# Designing a minibinder for a DUF192 protein

How can a small helical protein hold on to a surface that mixes oily side chains, charges of both signs and exposed loop backbone? Covering nonpolar surface releases water, but any polar group buried along the way needs a new partner. That is the problem posed by this site on a DUF192 domain-containing protein from Acidobacteriota.

Target sequence: MIPFLLAVVLAGQAATPTCVLPDNTVVSLELAVTDEQKAVGLMFRDVLPPNHGMLFLFDREDYLPFWMKNTLIPLDFIWLDASGTVVDVKASVPPCKLDPCPSYKPSRPARAVLELAAGQAAAHGVKPGVRLTFTAVPGYPVAGEGRR

Starting binder, 66 residues: QEFDFEKFFKKMEKKKGITPDEMEKEFEKELEKLKVDEDYLYEYYIKYNIEMNKFMKKMNGEAPYV

Modelled complex:
């Protein structure tokens, strides 16, 4: 008789994705990987905690346009290359209620985008040229390409 | 009583010169006819945006992410 139990293999659980900012602040991440997830993003969210963000993952580097359609809170947009290095930031981007909404593009191609609550990029030293550290983010930073 | 997104966007695709704002107003008019519980309205807007993203990619080659 052995009930246990335990072995529910929780060892297979994925670790929570995180990002460490330049001042060692840890941010918990929601991931947007599918086209549908990326089309929805943070729409209709009433709040985004300062230690929480959304990371958008792409298969190729490109000029990734973002907008604030149906987004109720202001956000910081942080474009990242394949290595996790910041290539551009648009800070405190305002909500957009009525079309047409402005589209924001990075100054250089990006492979991922991090969204934080407005002001968090500046508060934590997130600016072009800074490298962010990611944990438990499948396929990102890109192995072999981000080492340099 | 559910909104038929496929039929709606096929109809919009045939309208020459319609803007995203005009499309959303048409969506809202049709949605009101369904008398959906207000607690469910945002789910309809979520689905609308997903389909609008596909529509913009088809018509313009690219669509912004949110």
């Amino acid at each position: 008789m052995i009930p246990f139990l335990l072995a529910v293999v929780l060892a297979g659980q994925a670790a929570t994705p995180t990002c460490v900012l330049p001042d060692n602040t840890v941010v918990s991440l929601e991931l947007a990987v599918t086209d549908e997830q990326k089309a929805v993003g943070l729409m209709f969210r009433d709040v985004l905690p300062p230690n929480h963000g959304m990371l958008f993952l792409f298969d190729r580097e490109d000029y990734l346009p973002f907008w604030m359609k149906n987004t109720l809170i202001p956000l910081d947009f942080i474009w990242l290359d394949a290595s996790g290095t910041v290539v551009d930031v648009k800070a405190s981007v305002p909500p957009c209620k009525l079309d047409p909404c402005p589209s924001y593009k990075p100054s250089r191609p990006a492979r991922a985008v991090l969204e934080l609550a407005a002001g968090q990029a500046a508060a934590h030293g997130v600016k072009p040229g800074v490298r962010l550290t990611f944990t438990a983010v499948p396929g990102y930073p890109v192995a072999g390409e981000g080492r340099r | 009583q559910e909104f038929d997104f496929e039929k709606f966007f096929k109809k919009m695709e045939k309208k020459k010169g319609i803007t995203p704002d005009e499309m959303e107003k048409e969506f809202e008019k049709e949605l009101e006819k369904l008398k959906v519980d207000e607690d469910y309205l945002y789910e309809y807007y979520i689905k609308y945006n997903i389909e609008m993203n596909k529509f913009m990619k088809k018509m313009n080659g690219e669509a912004p992410y949110v």

All structures and outcomes here come from a structural model, so they are plausible predictions that no experiment has checked. Each trial alters the working design, meaning the best binder so far. Residues belong to the binder unless marked as the target's.

## Trial 1

Glu24, in helix 2, forms a salt bridge with target Lys69. Val66, ending the binder's tail, touches target Ala39, Val40 and Met43. True or false: Glu24 to Gln with Val66 to Thr is predicted to weaken binding.

Result: True, and greatly. The model finds no reliable bound arrangement, so both are discarded. Removing a charge or making a nonpolar contact polar could each be responsible.

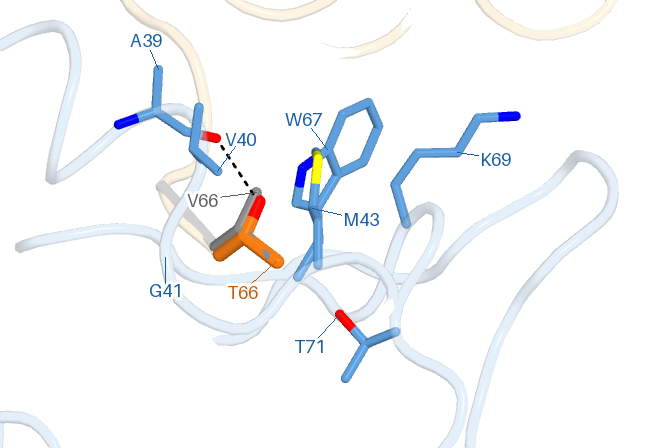
Val66 to Thr near target Val40, Met43 and Trp67, with the old side chain gray, the new one orange and target residues blue. Here and below, any dashes link polar atoms that lie close in one sampled model; the description keeps to bonds found in a majority of the models.

## Trial 2

Asn53, in helix 3, rests against target Ala39. Would you keep or drop Asn53 to Asp?

Result: Drop it; predicted binding suffers, and the binder's placement becomes uncertain. The shape hardly changes, so the likely cause is a new negative charge facing the helix that carries target Asp35 and Glu36.

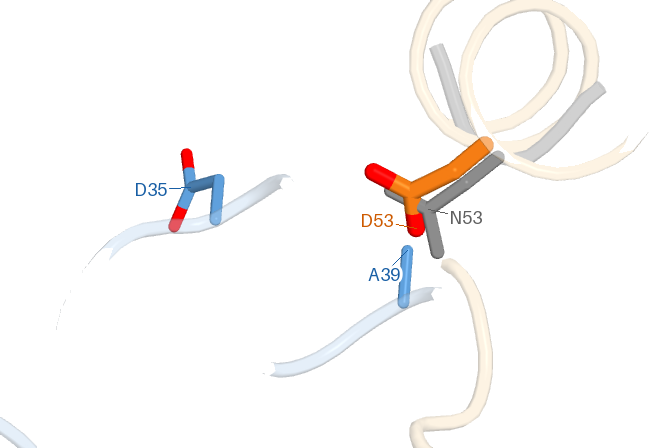
Asn53 to Asp beside target Asp35 and Ala39.

## Trial 3

Tyr42, in helix 3, only grazes target Phe44. Val66 combines its nonpolar contacts with a backbone hydrogen bond to target Lys38. In what direction, if any, would Tyr42 to Pro with Val66 to Asn move predicted binding?

Result: Upward, and both enter the working design. Pro42 settles against target Phe44. Asn66 keeps the backbone bond and adds hydrogen bonds to target Trp67, Thr71 and the backbone of Lys69. An amide both donates and accepts, which seems to suit this polar loop, though either replacement may contribute.

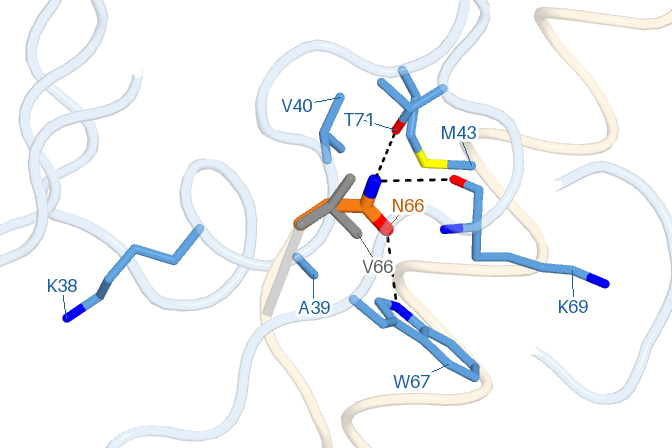
Val66 to Asn among target Trp67, Lys69 and Thr71.

## Trial 4

Glu24 pairs with target Lys69. In the tail, Tyr65 lies against target Lys38, Phe58, Pro65 and Phe66. Would Glu24 to Ser with Tyr65 to Arg tighten or loosen the modelled grip?

Result: Loosen it sharply, leaving no dependable pose. Serine gives up the salt bridge, while arginine brings a positive charge to a largely nonpolar patch beside a lysine. Either could be costly.

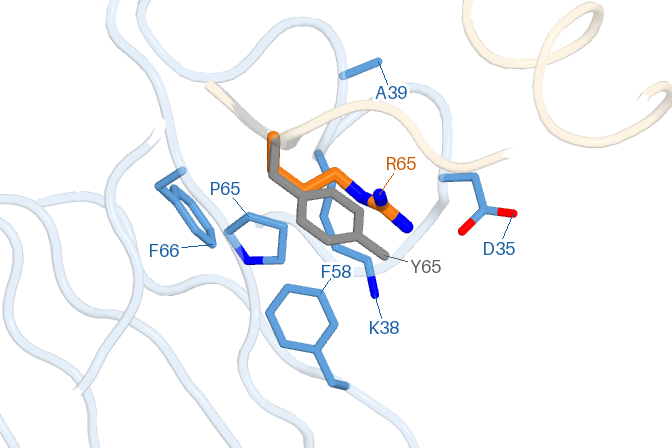
Tyr65 to Arg near target Lys38, Phe58 and Phe66.

## Trial 5

Asp21, in helix 2, touches the similarly charged target Asp99, and Asn66 bonds to the target loop. Is there any predicted binding penalty from Asp21 to Glu with Asn66 to Asp?

Result: Yes, a penalty. Glu21 reaches target Pro100 but remains an acid beside Asp99. Asp66 keeps the bonds to target Trp67 and Thr71 and loses the one to the Lys69 backbone, probably because a carboxylate has no hydrogen to donate. The two effects cannot be separated.

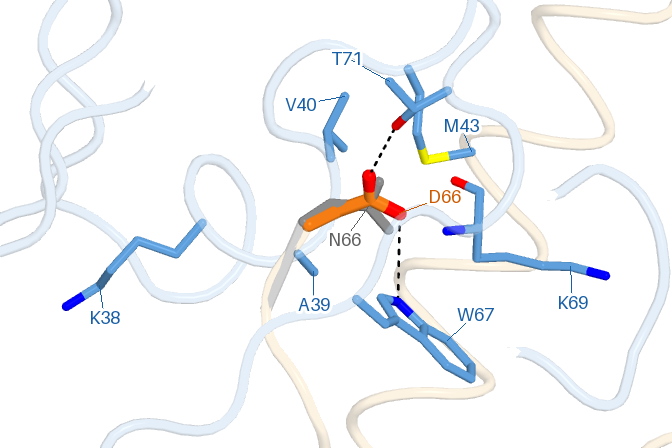
Asn66 to Asp with target Trp67, Lys69 and Thr71.

## Trial 6

In helix 3, Asn49 hydrogen-bonds to the backbone of target Ala39, and Ile50 touches target Glu36 and Val40. Asn66 makes its loop bonds. True or false: Asn49 to Val, Ile50 to Glu and Asn66 to Ser together lower predicted affinity.

Result: True, by a wide margin, and no convincing complex forms. Valine has no side-chain hydrogen bond to offer, glutamate faces another acid, and serine may be too short. Any of these might explain it.

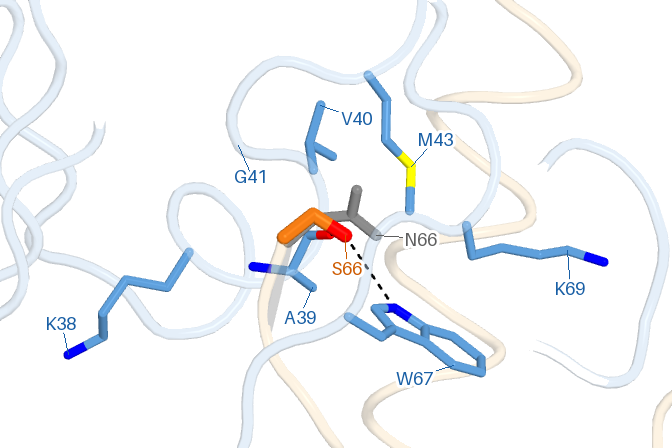
Asn66 to Ser near target Met43, Trp67 and Lys69.

## Trial 7

Glu24 bridges to target Lys69, and Pro42 meets target Phe44. Would you keep or drop Glu24 to Asp with Pro42 to Met?

Result: Either way; predicted binding barely shifts, and the working design stands. Asp24 preserves the salt bridge and touches target Leu98, while Met42 still covers target Phe44. Each apparently does its predecessor's job.

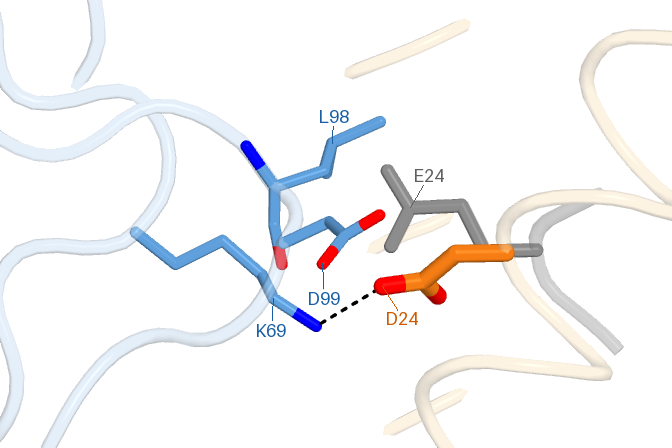
Glu24 to Asp near target Lys69, Leu98 and Asp99.

## Trial 8

Tyr65 sets its ring among target Lys38, Phe58, Pro65 and Phe66. In what direction, if any, would Tyr65 to Ile move predicted binding?

Result: Downward. Ile65 keeps those neighbors and even adds target Phe56 and Leu64, but Glu62 loses a salt bridge to target Lys105. More contacts need not mean a better fit. A branched side chain may seat the tail differently from a broad, flat ring.

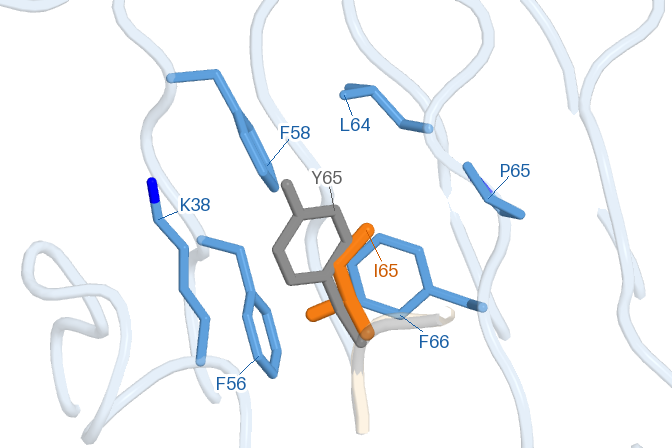
Tyr65 to Ile among target Phe56, Phe58, Leu64 and Phe66.

## Trial 9

Ile50 lies across target Glu36 and Val40. Would Ile50 to Ala tighten or loosen the modelled grip?

Result: Loosen it greatly. Ala50 no longer reaches target Val40, and Lys54 loses its salt bridge to target Glu36. Isoleucine's nonpolar bulk probably holds helix 3 in place against the target helix.

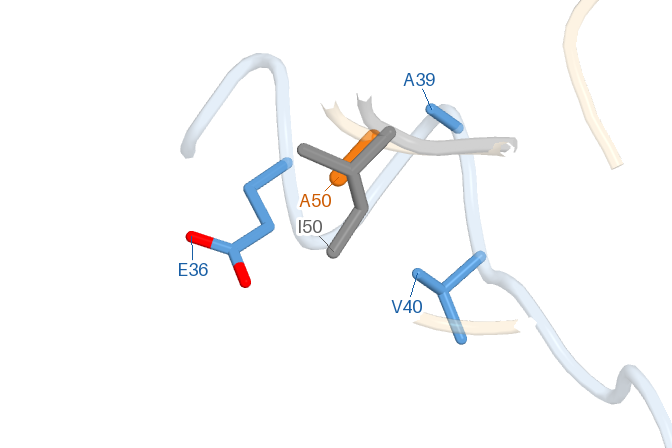
Ile50 to Ala facing target Glu36, Ala39 and Val40.

## Trial 10

Asn49 bonds to the backbone of target Ala39, and Asn66 to target Trp67, Thr71 and the Lys69 backbone. Is there any predicted penalty from Asn49 to Ile with Asn66 to Glu?

Result: Yes, a heavy one, and the model cannot place the binder with confidence. Both positions lose an amide donor, which may leave target backbone groups without partners. Their separate costs are unknown.

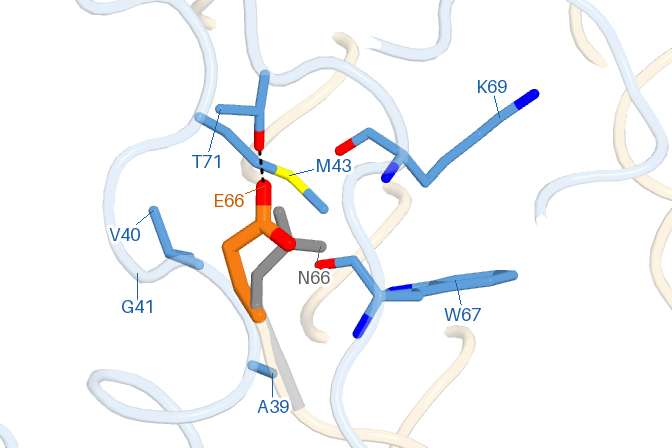
Asn66 to Glu near target Trp67, Lys69 and Thr71.

## Trial 11

Tyr65 touches target Lys38, Phe58, Pro65 and Phe66. True or false: Tyr65 to His is expected to bind less tightly than the working design.

Result: True. His65 keeps the backbone hydrogen bonds to target Pro65 and Trp67 but no longer packs against Pro65, and the bridge from Glu62 to target Lys105 disappears again. Taken with Ile65, this suggests that neither greasiness nor a small ring replaces tyrosine's size and shape.

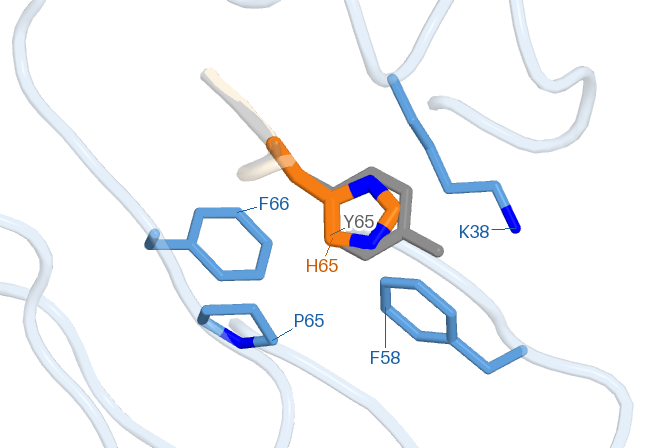
Tyr65 to His beside target Phe58, Pro65 and Phe66.

## Trial 12

Asp21 sits against target Asp99, acid to acid. Would you keep or drop Asp21 to Asn?

Result: Keep it; predicted binding improves, and Asn21 joins the working design. It touches target Pro100 and hydrogen-bonds to the backbone of target Cys101. The amide likely relieves repulsion while adding a donor, neither of which Glu21 could do.

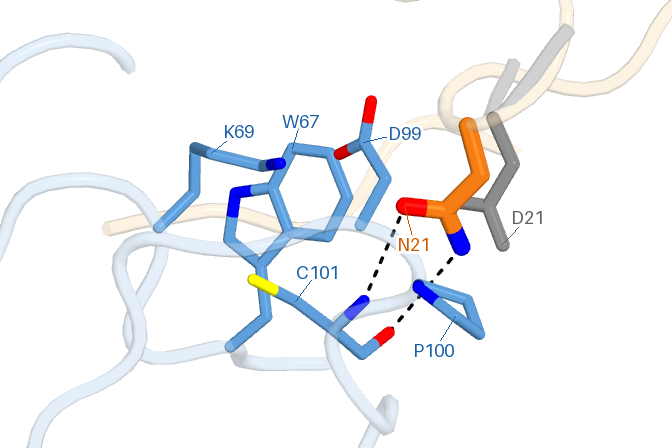
Asp21 to Asn near target Asp99, Pro100 and Cys101, with the old binder laid onto the new pose.

## Trial 13

Glu24 pairs with target Lys69, and Ile46, in helix 3, now touches only target Phe44. The tail's Pro64 contacts target Pro65, Phe66 and Trp67. In what direction, if any, would Glu24 to Met, Ile46 to Met and Pro64 to Ile move predicted binding?

Result: Upward, and all three carry forward. Met24 lies against target Trp67 and Lys69, while Glu28 takes over the salt bridge. Met46 spans target Val40 and Phe44, and Ile64 keeps proline's partners. Better nonpolar coverage with the charge pair preserved is a plausible reason, but no single replacement can be credited.

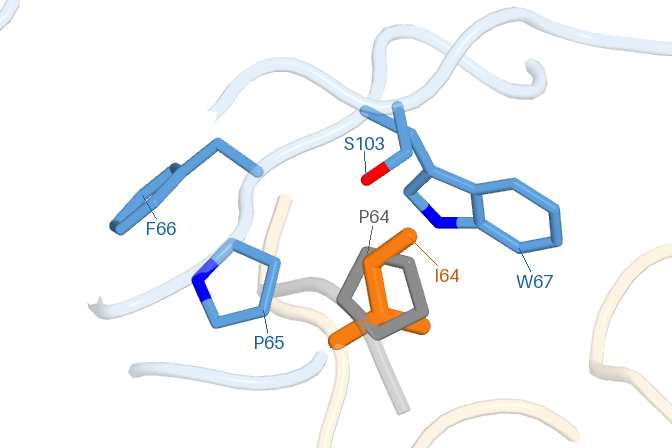
Pro64 to Ile against target Pro65, Phe66 and Trp67.

## Trial 14

Asn66 bonds to target Trp67, Thr71 and the Lys69 backbone. Would Asn66 to Ala tighten or loosen the modelled grip?

Result: Loosen it. Ala66 retains the backbone bond to target Lys38 and the contact with Met43, but loses those loop bonds and the contact with target Val40. With no other replacement present, this is the clearest sign that the amide matters.

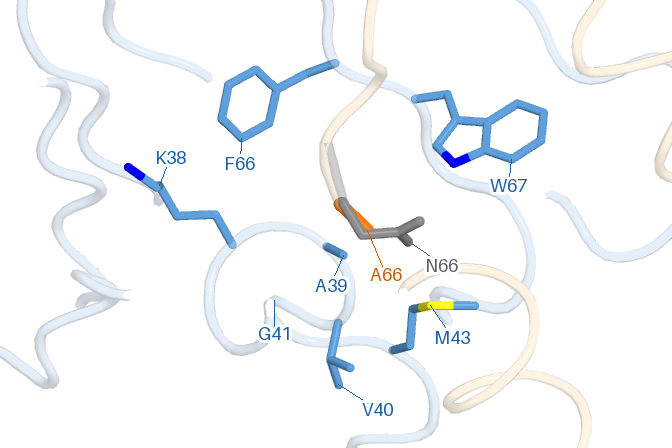
Asn66 to Ala near target Lys38, Met43 and Trp67.

## Trial 15

Pro20, in helix 2, touches target Trp67. Asn49 contacts target Ala39 and Met43 and bonds to the Ala39 backbone. Is there any predicted penalty from Pro20 to His with Asn49 to Gln?

Result: None; the model gives a bonus, and both are adopted. His20 stays against target Trp67. Gln49 keeps its packing but moves its hydrogen bond to that tryptophan, and Met46 gains target Met43. The longer amide may find a better partner, though histidine could also be helping.

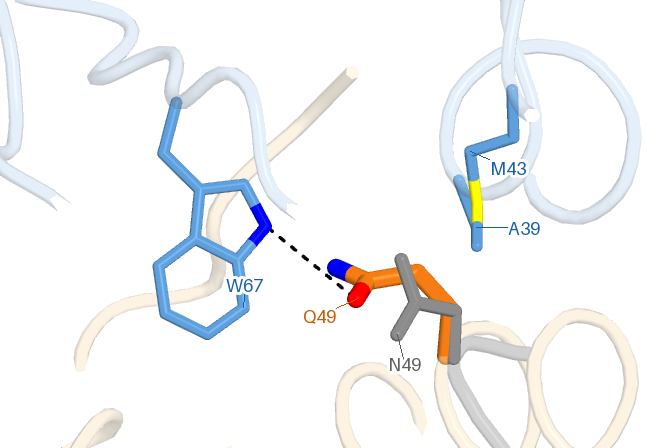
Asn49 to Gln among target Ala39, Met43 and Trp67.

## Trial 16

Ile64 rests on target Pro65, Phe66 and Trp67. True or false: Ile64 to Val is predicted to weaken binding.

Result: True. Val64 touches the same residues, so the contacts do not explain the decline. With one carbon fewer, it may simply cover them less fully.

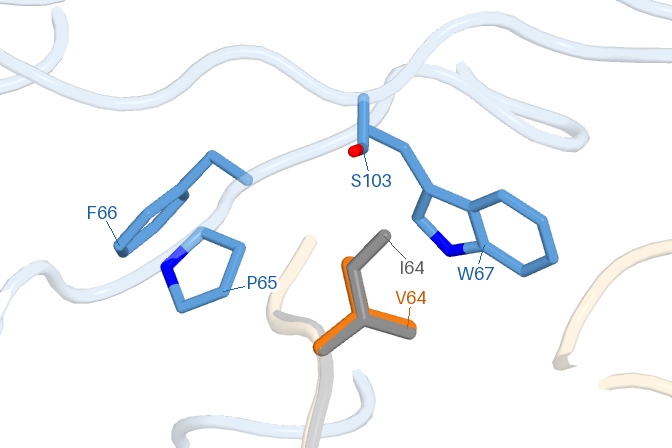
Ile64 to Val against target Pro65, Phe66 and Trp67.

## Trial 17

His20 touches target Trp67, Met46 spans target Val40, Met43 and Phe44, and Tyr65 meets target Lys38, Phe58 and Phe66. Would you keep or drop His20 to Ile, Met46 to Ser and Tyr65 to Ile together?

Result: Drop them; predicted binding falls steeply, with no trustworthy pose. Ile65 is already unfavorable alone in trial 8, and a small polar serine probably leaves a nonpolar patch uncovered. The role of Ile20 is unclear.

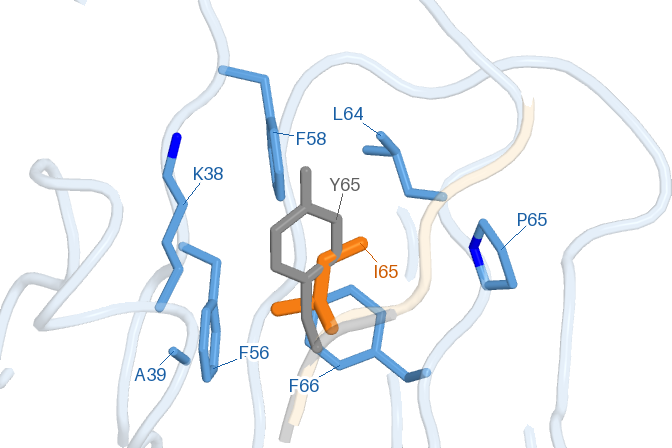
Tyr65 to Ile near target Phe56, Phe58 and Phe66.

## Trial 18

Glu2, in the opening loop, has no lasting contact with the target. In what direction, if any, would Glu2 to Lys move predicted binding?

Result: No direction; it stays about level, and Glu2 remains. Lys2 makes no lasting contact either, so the charge reversal is probably too remote to matter.

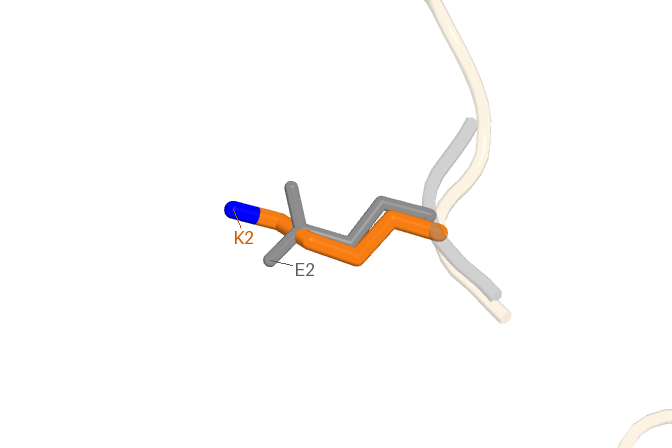
Glu2 to Lys, with no target residue close enough to draw.

## What this target wants

The best design is the one from trial 15. It gathers the replacements of trials 3, 12, 13 and 15, has a confidently modelled interface, and is predicted to bind far better than the start.

Final binder: QEFDFEKFFKKMEKKKGITHNEMMKEFEKELEKLKVDEDYLPEYYMKYQIEMNKFMKKMNGEAIYN

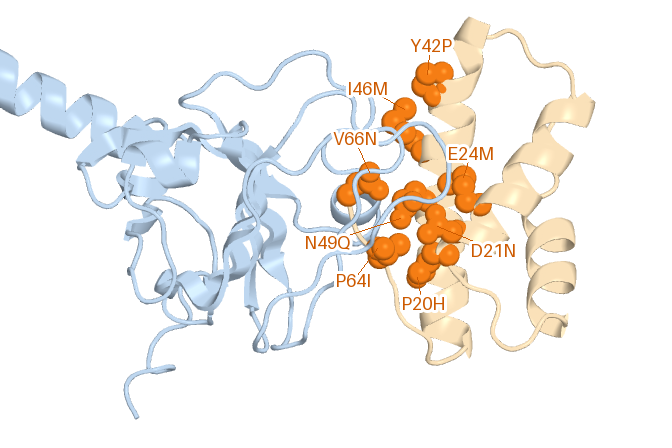
The whole final complex, with the target pale blue, the binder pale orange and side chains that differ from the start as orange spheres.

In the tail, the predictions favor isoleucine over valine at 64, tyrosine's broad ring at 65, and asparagine at 66 to bond with the target loop. Along helix 3, they favor nonpolar bulk at 50 against target Val40. The best design also uses Pro42 and Met46 over target Phe44, Gln49 bonded to target Trp67, and His20 and Met24 against that same tryptophan, though none of these is tested alone.

The predictions also favor a neutral amide at 21, and the best design retains salt bridges from Glu28, Lys57 and Glu62 to target Lys69, Asp35 and Lys105. They argue against acids at 21 and 53, near the target's own acids, and against shrinking the side chains at 50, 64, 65 or 66.